User: The target is NADH-quinone oxidoreductase from Novimethylophilus kurashikiensis.

Target sequence: MPKGRGLNDSVKEQLLVPAPHPATPILNPSTGTHEFGRFPEINSRHVKFPAGPIVLRHGQHRGPNSGFGLVHIWKEHFPVHDSVDQASSHVIGFIQNILRPGSKIHYESELGRRANRPLVWRNREGTAILELREDTDGPVYSIVTAFRSRGPVGFQIGSL

Starting minibinder sequence: YHYYEYRAFKKKVYINGELYKILIIIDIEINDDILYISIEIIIKYPDGTRNEYYLYFEIDLKDQ

Computed backbone of the complex, before any changes:
């Protein structure tokens, strides 16, 4: 179990805590739910992905290219001058624009990328990188990061 | 050095005909010399309510 205060600097421990913690889902203000989109079932010769909701978690930023979710997107791509509260509305709006119906789903299988990470790309908006995860009610796609991009990477496997 | 691993453990438990769903998720990341461990425990009760518990550790692999 966790130690009391005064843990040495090589070990940081946080007791069981209520939300918000890094895994806490963010409410989508447009729907009043945690769903930011719906990933379709994809069953092709090369890749298989189950259908499931797309969710944004509070997340964590540990440094360049390390982290996930709202905080990571904020710190890496929407930095400086905003608080997390101010940044959240901008990040959410940006994500909503990428995840509109008709946006393309791509997959990049090379160069050390994780096999469970498809991406969604929307022309003139950007890219959202997703990660397939388990949840109590089935699979979900957690948003790892999102950023403006000139074009997609990988090959198209479907659309939202 | 960079390493990442994800594990999920799911269990359905029936107690007096009522369904409980238990999910434990462990995320491990090593970035340079820091080990990051996240553990999420999710319990979904028969009435649909959901409790979540979260543990997080940073371990400096060079510190003794």
């Amino acid at each position: 179990m966790p130690k009391g205060r005064g843990l040495n600097d090589s070990v940081k421990e946080q007791l069981l805590v209520p939300a918000p913690h890094p895994a806490t889902p963010i409410l989508n203000p447009s729907t009043g739910t945690h769903e930011f989109g719906r990933f379709p079932e994809i069953n092709s010769r090369h890749v298989k992905f189950p259908a499931g909701p797309i969710v944004l978690r509070h997340g964590q930023h540990r440094g360049p290219n390390s982290g996930f979710g709202l905080v990571h997107i904020w710190k890496e791509h929407f930095p400086v001058h905003d608080s997390v509260d101010q940044a959240s509305s901008h990040v959410i709006g940006f994500i909503q624009n990428i995840l509109r119906p008709g946006s393309k789903i791509h997959y990049e299988s090379e160069l050390g990328r994780r096999a469970n990470r498809p991406l969604v790309w929307r022309n003139r908006e950007g890219t959202a990188i997703l990660e397939l995860r388990e949840d109590t009610d089935g699979p979900v796609y957690s948003i790892v990061t999102a950023f403006r991009s000139r074009g997609p990477v990988g090959f198209q496997i479907g659309s939202l | 050095y960079h390493y990442y691993e994800y594990r999920a453990f799911k269990k359905k438990v029936y107690i007096n005909g009522e369904l409980y769903k238990i999910l434990i998720i462990i995320d491990i990341e090593i970035n340079d010399d820091i080990l990051y461990i996240s553990i999420e425990i999710i319990i979904k009760y028969p009435d649909g309510t959901r409790n979540e518990y979260y543990l997080y550790f940073e371990i400096d692999l060079k510190d003794q």

All structures and outcomes here come from a model's prediction of each variant's interface, not from measurement. What do the binder changes L23R, Y54F and Y56E do?

Model: The modelled interface deteriorates sharply. In the parent sequence, Leu23 rests on target Glu134, Asp135 and Thr136, Tyr54 covers target His21 to Ala23, and Tyr56 hydrogen-bonds to target Gln60. The variant cannot be placed reliably, so the harm cannot be traced to one change.

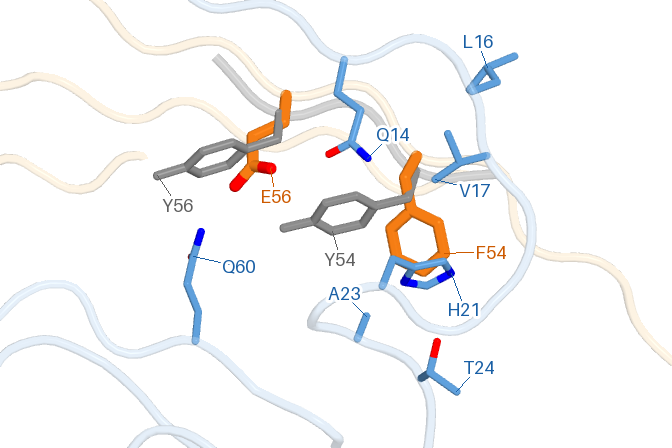
Y54F and Y56E overlaid on the parent's pose near target His21, Ala23 and Gln60, with old side chains gray, new ones orange and target residues blue. In every panel, a dashed line is a polar contact in that particular model; the discussion ignores those that don't recur across predictions.

User: What about Y4R, K44E and E58L?

Model: The calculation strongly disfavors this design and finds no dependable pose. In the parent sequence, Tyr4 lies against target Arg114, Lys44 forms a salt bridge with target Asp137, and Glu58 has no stable partner. Y4R and K44E would each bring like charges together, a plausible cause.

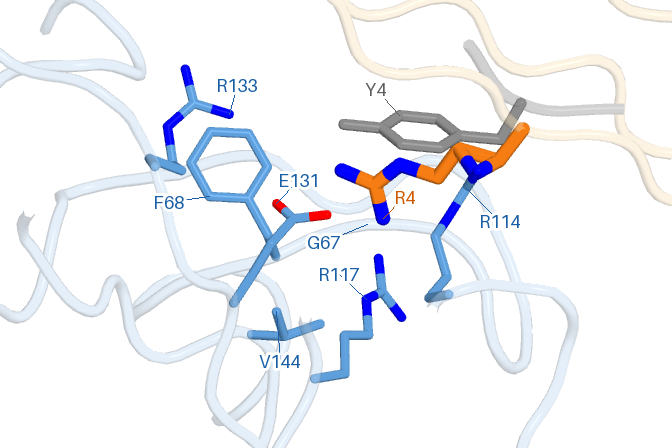
Y4R near target Arg114, Arg117, Glu131 and Arg133.

User: And Y4Q with F57D?

Model: The modelled interface deteriorates greatly, leaving the binder's placement uncertain. Two binder rings are removed, Tyr4 against target Arg114 and Phe57 against target Glu13. Lost packing may matter, and the new aspartate could repel that glutamate.

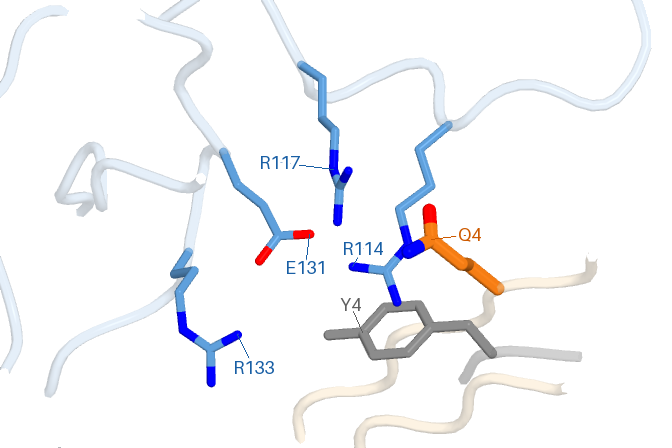
Y4Q near target Arg114, Arg117, Glu131 and Arg133.

User: How do S38D and E40P fare?

Model: They are favored by the calculation, and this design becomes the parent sequence. On the binder's third strand, Ser38 only grazes target Arg62, whereas Asp38 forms a salt bridge with it. Binder Pro40 touches target Ala23 less than Glu40 does.

Elsewhere, binder Tyr54 gains packing and a backbone hydrogen bond with target Val17, and binder Tyr4 bonds to target Arg133, though binder Tyr56 stops packing against target Gln60. The new charge pair probably helps, but neither change is tested alone.

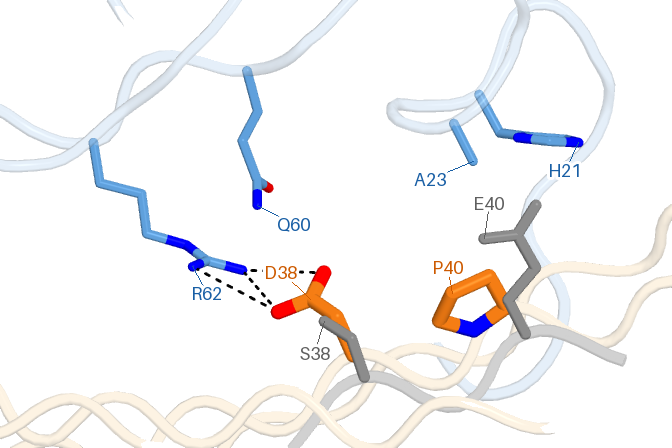
S38D and E40P near target Ala23, Gln60 and Arg62.

User: What happens with R50L and D63P?

Model: The modelled interface deteriorates severely. Binder Arg50, on the fourth strand, pairs with target Asp135 and hydrogen-bonds to Thr136, and leucine can do neither. In a binder loop, Pro63 gives up only a faint touch on target Asn8. The backbone bond to target Val17 also disappears. Losing the polar contacts at position 50 seems the likelier cause.

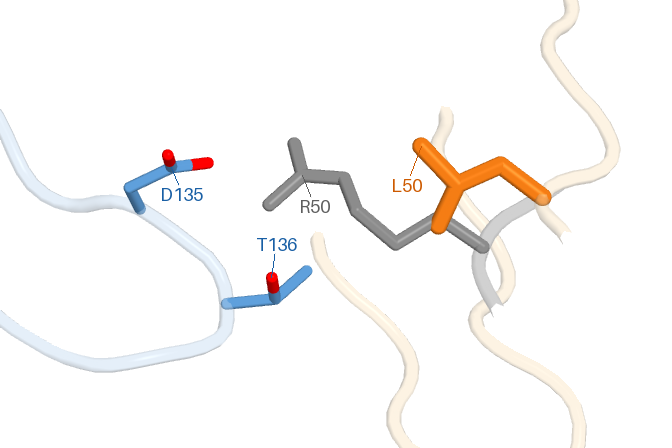
R50L near target Asp135 and Thr136.

User: What about Y4E and N31F?

Model: The calculation disfavors them. Binder Glu4 gains a salt bridge to target Arg117 but surrenders the tyrosine's contacts with target Arg114, Glu131 and Arg133. Binder Phe31 covers target Arg62, Gly63 and Ser66, where asparagine only brushes Ser66. These gains apparently fail to offset the losses, which again include the backbone bond to target Val17.

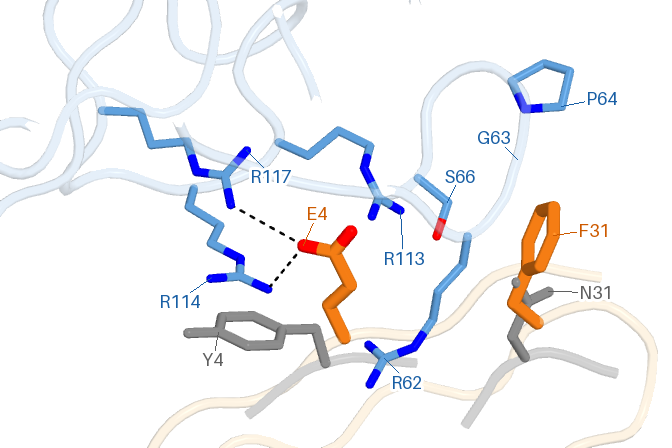
Y4E and N31F near target Arg62, Ser66, Arg114 and Arg117.

User: And E52Y with Y56K?

Model: The modelled interface improves, and both fourth-strand changes enter the parent sequence. Binder Glu52 only skims the target, while Tyr52 lies against target Pro25 and makes a backbone hydrogen bond with His21. Aromatic rings often sit well on proline.

Binder Lys56 keeps the backbone bond to target Leu15 and trades contacts with target Gln14 for packing on Val17 and a hydrogen bond to Gln60. Binder Asp38 also reaches that glutamine, and binder Arg50 pairs with target Asp137. Either change could drive the gain.

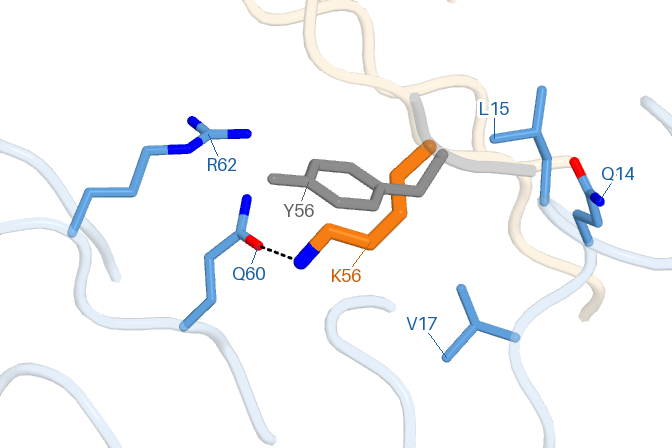
Y56K near target Gln14, Leu15, Val17 and Gln60.

User: What do Y6R, I42S and F57T do?

Model: They are disfavored by the calculation. Binder Arg6, replacing a lightly engaged tyrosine, pairs with target Glu131 but sits close to the positive Arg133. Binder Ser42 and Thr57 hardly reach target Thr136 and Leu15, which their larger predecessors pack against. Repulsion and thinner packing may both contribute.

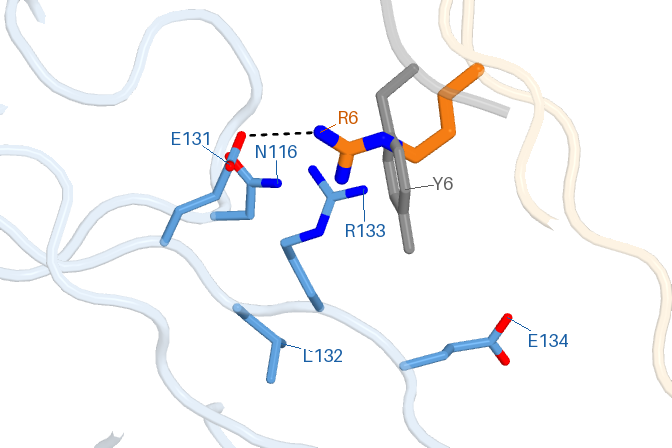
Y6R near target Glu131, Arg133 and Glu134.

User: How about E29D and Y53K?

Model: The modelled interface deteriorates. Binder Asp29 keeps the salt bridge to target Arg62 but loses the hydrogen bond to Ser66, perhaps because it is shorter. Binder position 53 makes only glancing contact with either side chain, and binder Tyr4 loses its bond to target Glu131.

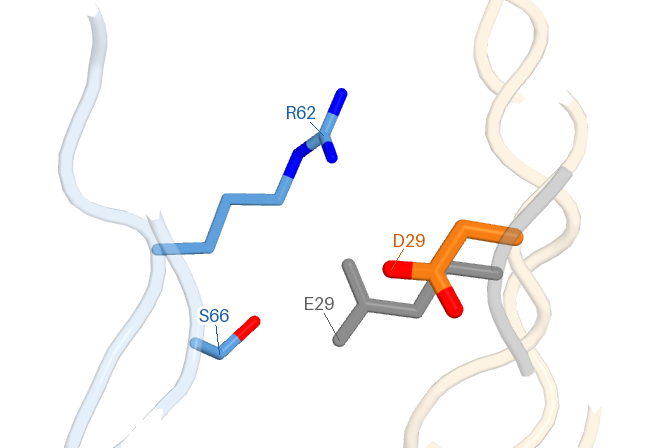
E29D near target Arg62 and Ser66.

User: And D38T with R50K?

Model: This design is heavily disfavored by the calculation, with no trustworthy placement. In the parent sequence, Asp38 engages target Gln60 and Arg62, and Arg50 engages target Asp135 to Asp137. Lysine preserves the charge and threonine does not, which makes D38T the stronger suspect.

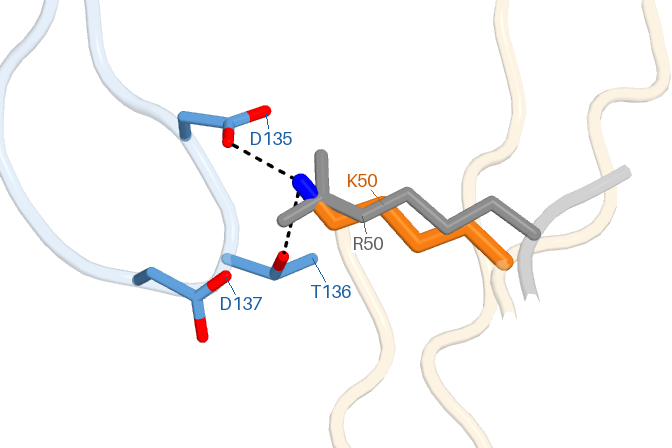
R50K near target Asp135, Thr136 and Asp137.

User: What comes of K21L, R50K and Y54Q?

Model: The modelled interface deteriorates sharply. Binder Lys50 retains the arginine's contacts, while binder Leu21 still touches target Thr136 but cannot pair with Asp137. Binder Gln54 stays on target His21 and Pro22 but loses Ala23 and Val17, including the backbone bond. Binder Leu55 and Lys56 lose packing too, suggesting a loosened fourth strand.

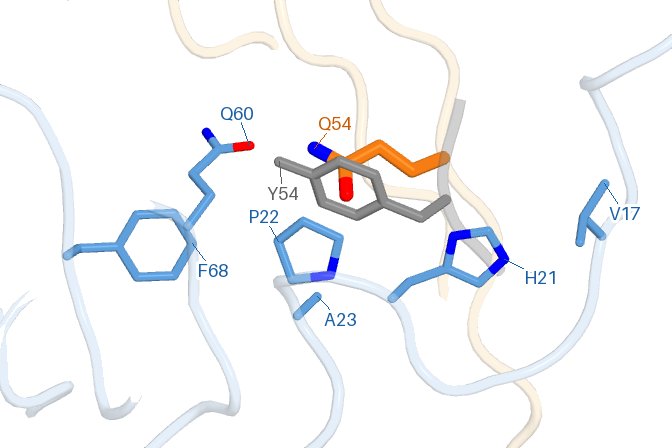
Y54Q near target Val17, His21, Pro22 and Ala23.

User: What about K44R and Y52M?

Model: The calculation disfavors the pair. Binder Arg44 keeps the salt bridge to target Asp137 but no longer packs against it. Binder Met52 touches target Ala23 and Pro25 without the backbone bond to His21. New backbone bonds to target Ser10 and Lys12 apparently do not compensate for polar contacts lost along target Asp135 to Asp137.

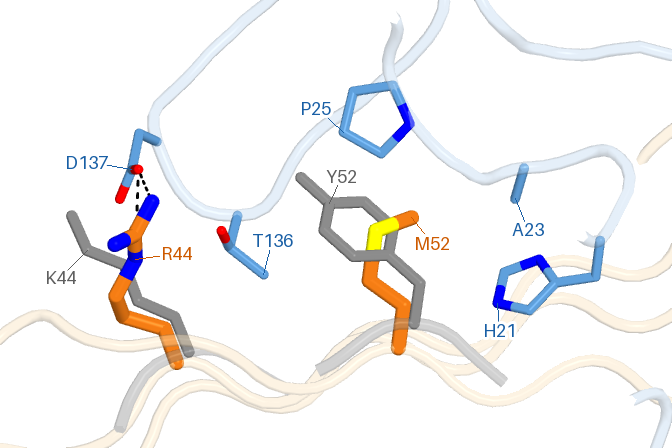
Y52M and K44R near target His21, Pro25, Thr136 and Asp137.

User: How do E29K, Y54A and L55I fare?

Model: The modelled interface deteriorates greatly, and no reliable pose emerges. Binder Lys29 puts a positive charge where glutamate pairs with target Arg62, and binder Ala54 lacks the ring that covers target Val17 and His21 to Ala23. Both look more disruptive than reshaping binder Leu55, which rests on target Leu15 and Leu16.

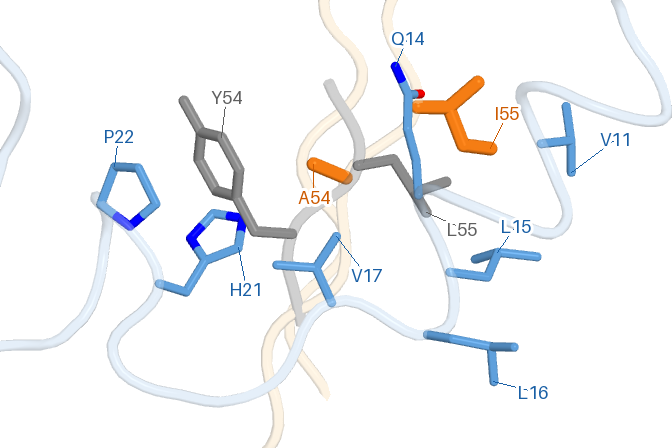
Y54A and L55I near target Leu15, Leu16, Val17 and His21.

User: And K21G with R50K?

Model: The calculation strongly disfavors them and cannot settle the binder's position. Glycine removes binder Lys21's contacts with target Thr136 and Asp137, and its flexibility may weaken the second strand. R50K keeps the charge facing target Asp135 and Asp137, so it seems the milder change.

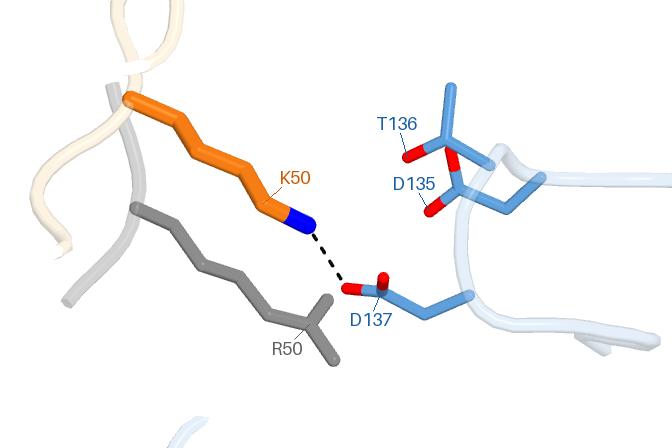
R50K beside target Asp135, Thr136 and Asp137.

User: What do L23I, I25S and R50K do?

Model: The modelled interface improves, and this design becomes the parent sequence. Binder Lys50 keeps both salt bridges to target Asp135 and Asp137, though not the hydrogen bond to Thr136. On the binder's second strand, Ile23 holds target Asp135 and Thr136 but releases Glu134, and Ser25 largely withdraws from target Arg133. Binder Tyr4 gains packing on target Glu131, while binder Lys21 loses its salt bridge.

These contacts do not readily explain the gain. The result does suggest that the earlier R50K designs suffer mainly from their other changes.

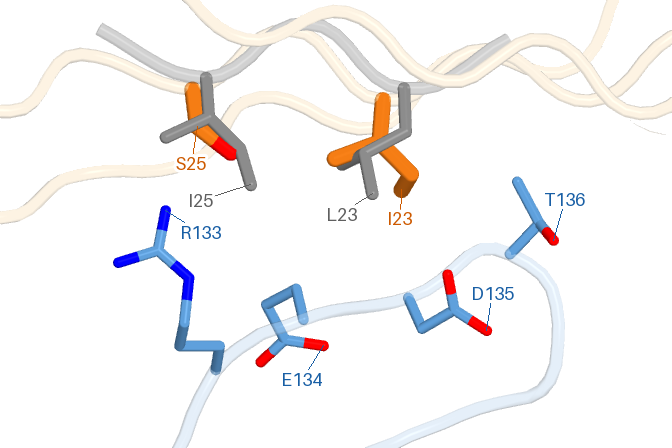
L23I and I25S near target Arg133, Glu134, Asp135 and Thr136.

User: What about D38P and P40E?

Model: They are strongly disfavored by the calculation. Binder Glu40, unlike the barely engaged proline, packs against target Ala23 and pairs with Arg57 and Arg133. However, binder Pro38 abandons target Gln60 and Arg62, and the backbone bond to target Val17 is lost. Where a salt bridge sits appears to matter more than how many form.

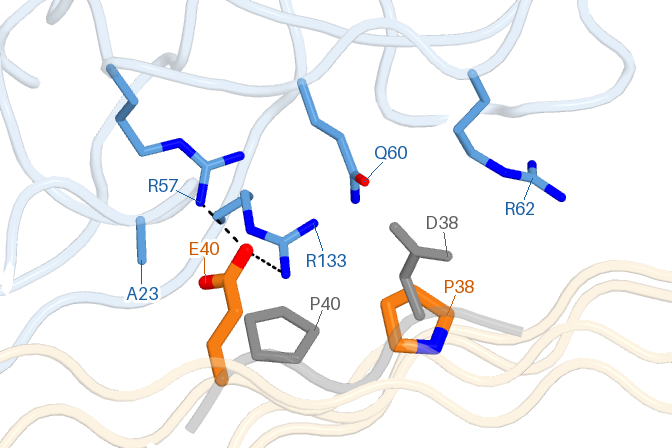
D38P and P40E near target Arg57, Gln60, Arg62 and Arg133.

User: And T49S, N51T and L55I?

Model: The modelled interface is essentially unchanged, so the parent sequence stays. Binder positions 49 and 51 have no lasting target contact before or after. Binder Ile55 keeps target Leu16 but loses Leu15, suggesting some tolerance in hydrophobic shape.

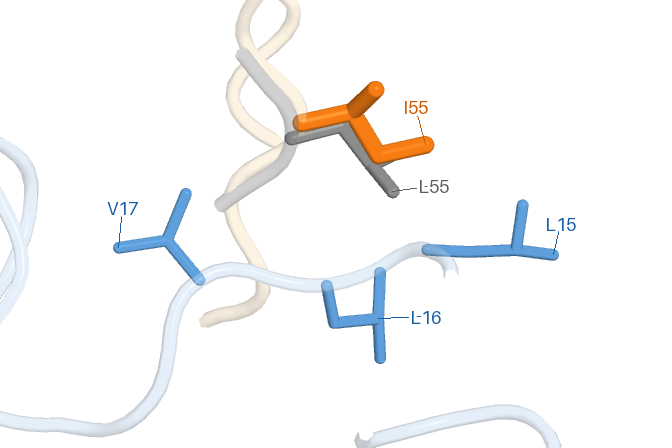
L55I near target Leu15, Leu16 and Val17.

User: Which design is best overall, and what does this target want from a binder?

Model: The design carrying L23I, I25S, S38D, E40P, R50K, E52Y and Y56K is strongly favored over the start, with a confidently predicted interface.

Final sequence: YHYYEYRAFKKKVYINGELYKIIISIDIEINDDILYIDIPIIIKYPDGTKNYYYLKFEIDLKDQ

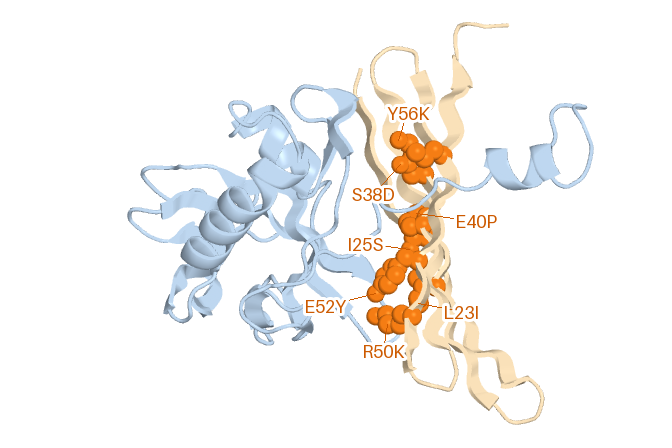
The final complex, with the target pale blue, the binder pale orange and side chains that differ from the start as orange spheres.

The predictions favor strands that match the target's local charges, although grouped changes make each residue's role an inference. Acidic binder Glu29 and Asp38 meet target Arg62 while hydrogen-bonding to Ser66 and Gln60. Basic binder Lys10, Lys44 and Lys50 meet the target's acidic Glu134, Asp135 and Asp137, while binder Lys21, Ile23 and Ile42 pack around target Thr136.

They also favor tyrosines at binder positions 4 and 6, against target Glu131 and Arg133, and at 52 and 54, along the target loop from Val17 to Pro25. Beside these, a hydrophobic binder residue 55 covers target Leu16, and binder Lys56 reaches target Val17 and Gln60.

The predictions argue against reversing or removing the paired charges, stripping away those tyrosine rings, or adding contacts at the expense of the backbone bond between binder Tyr54 and target Val17.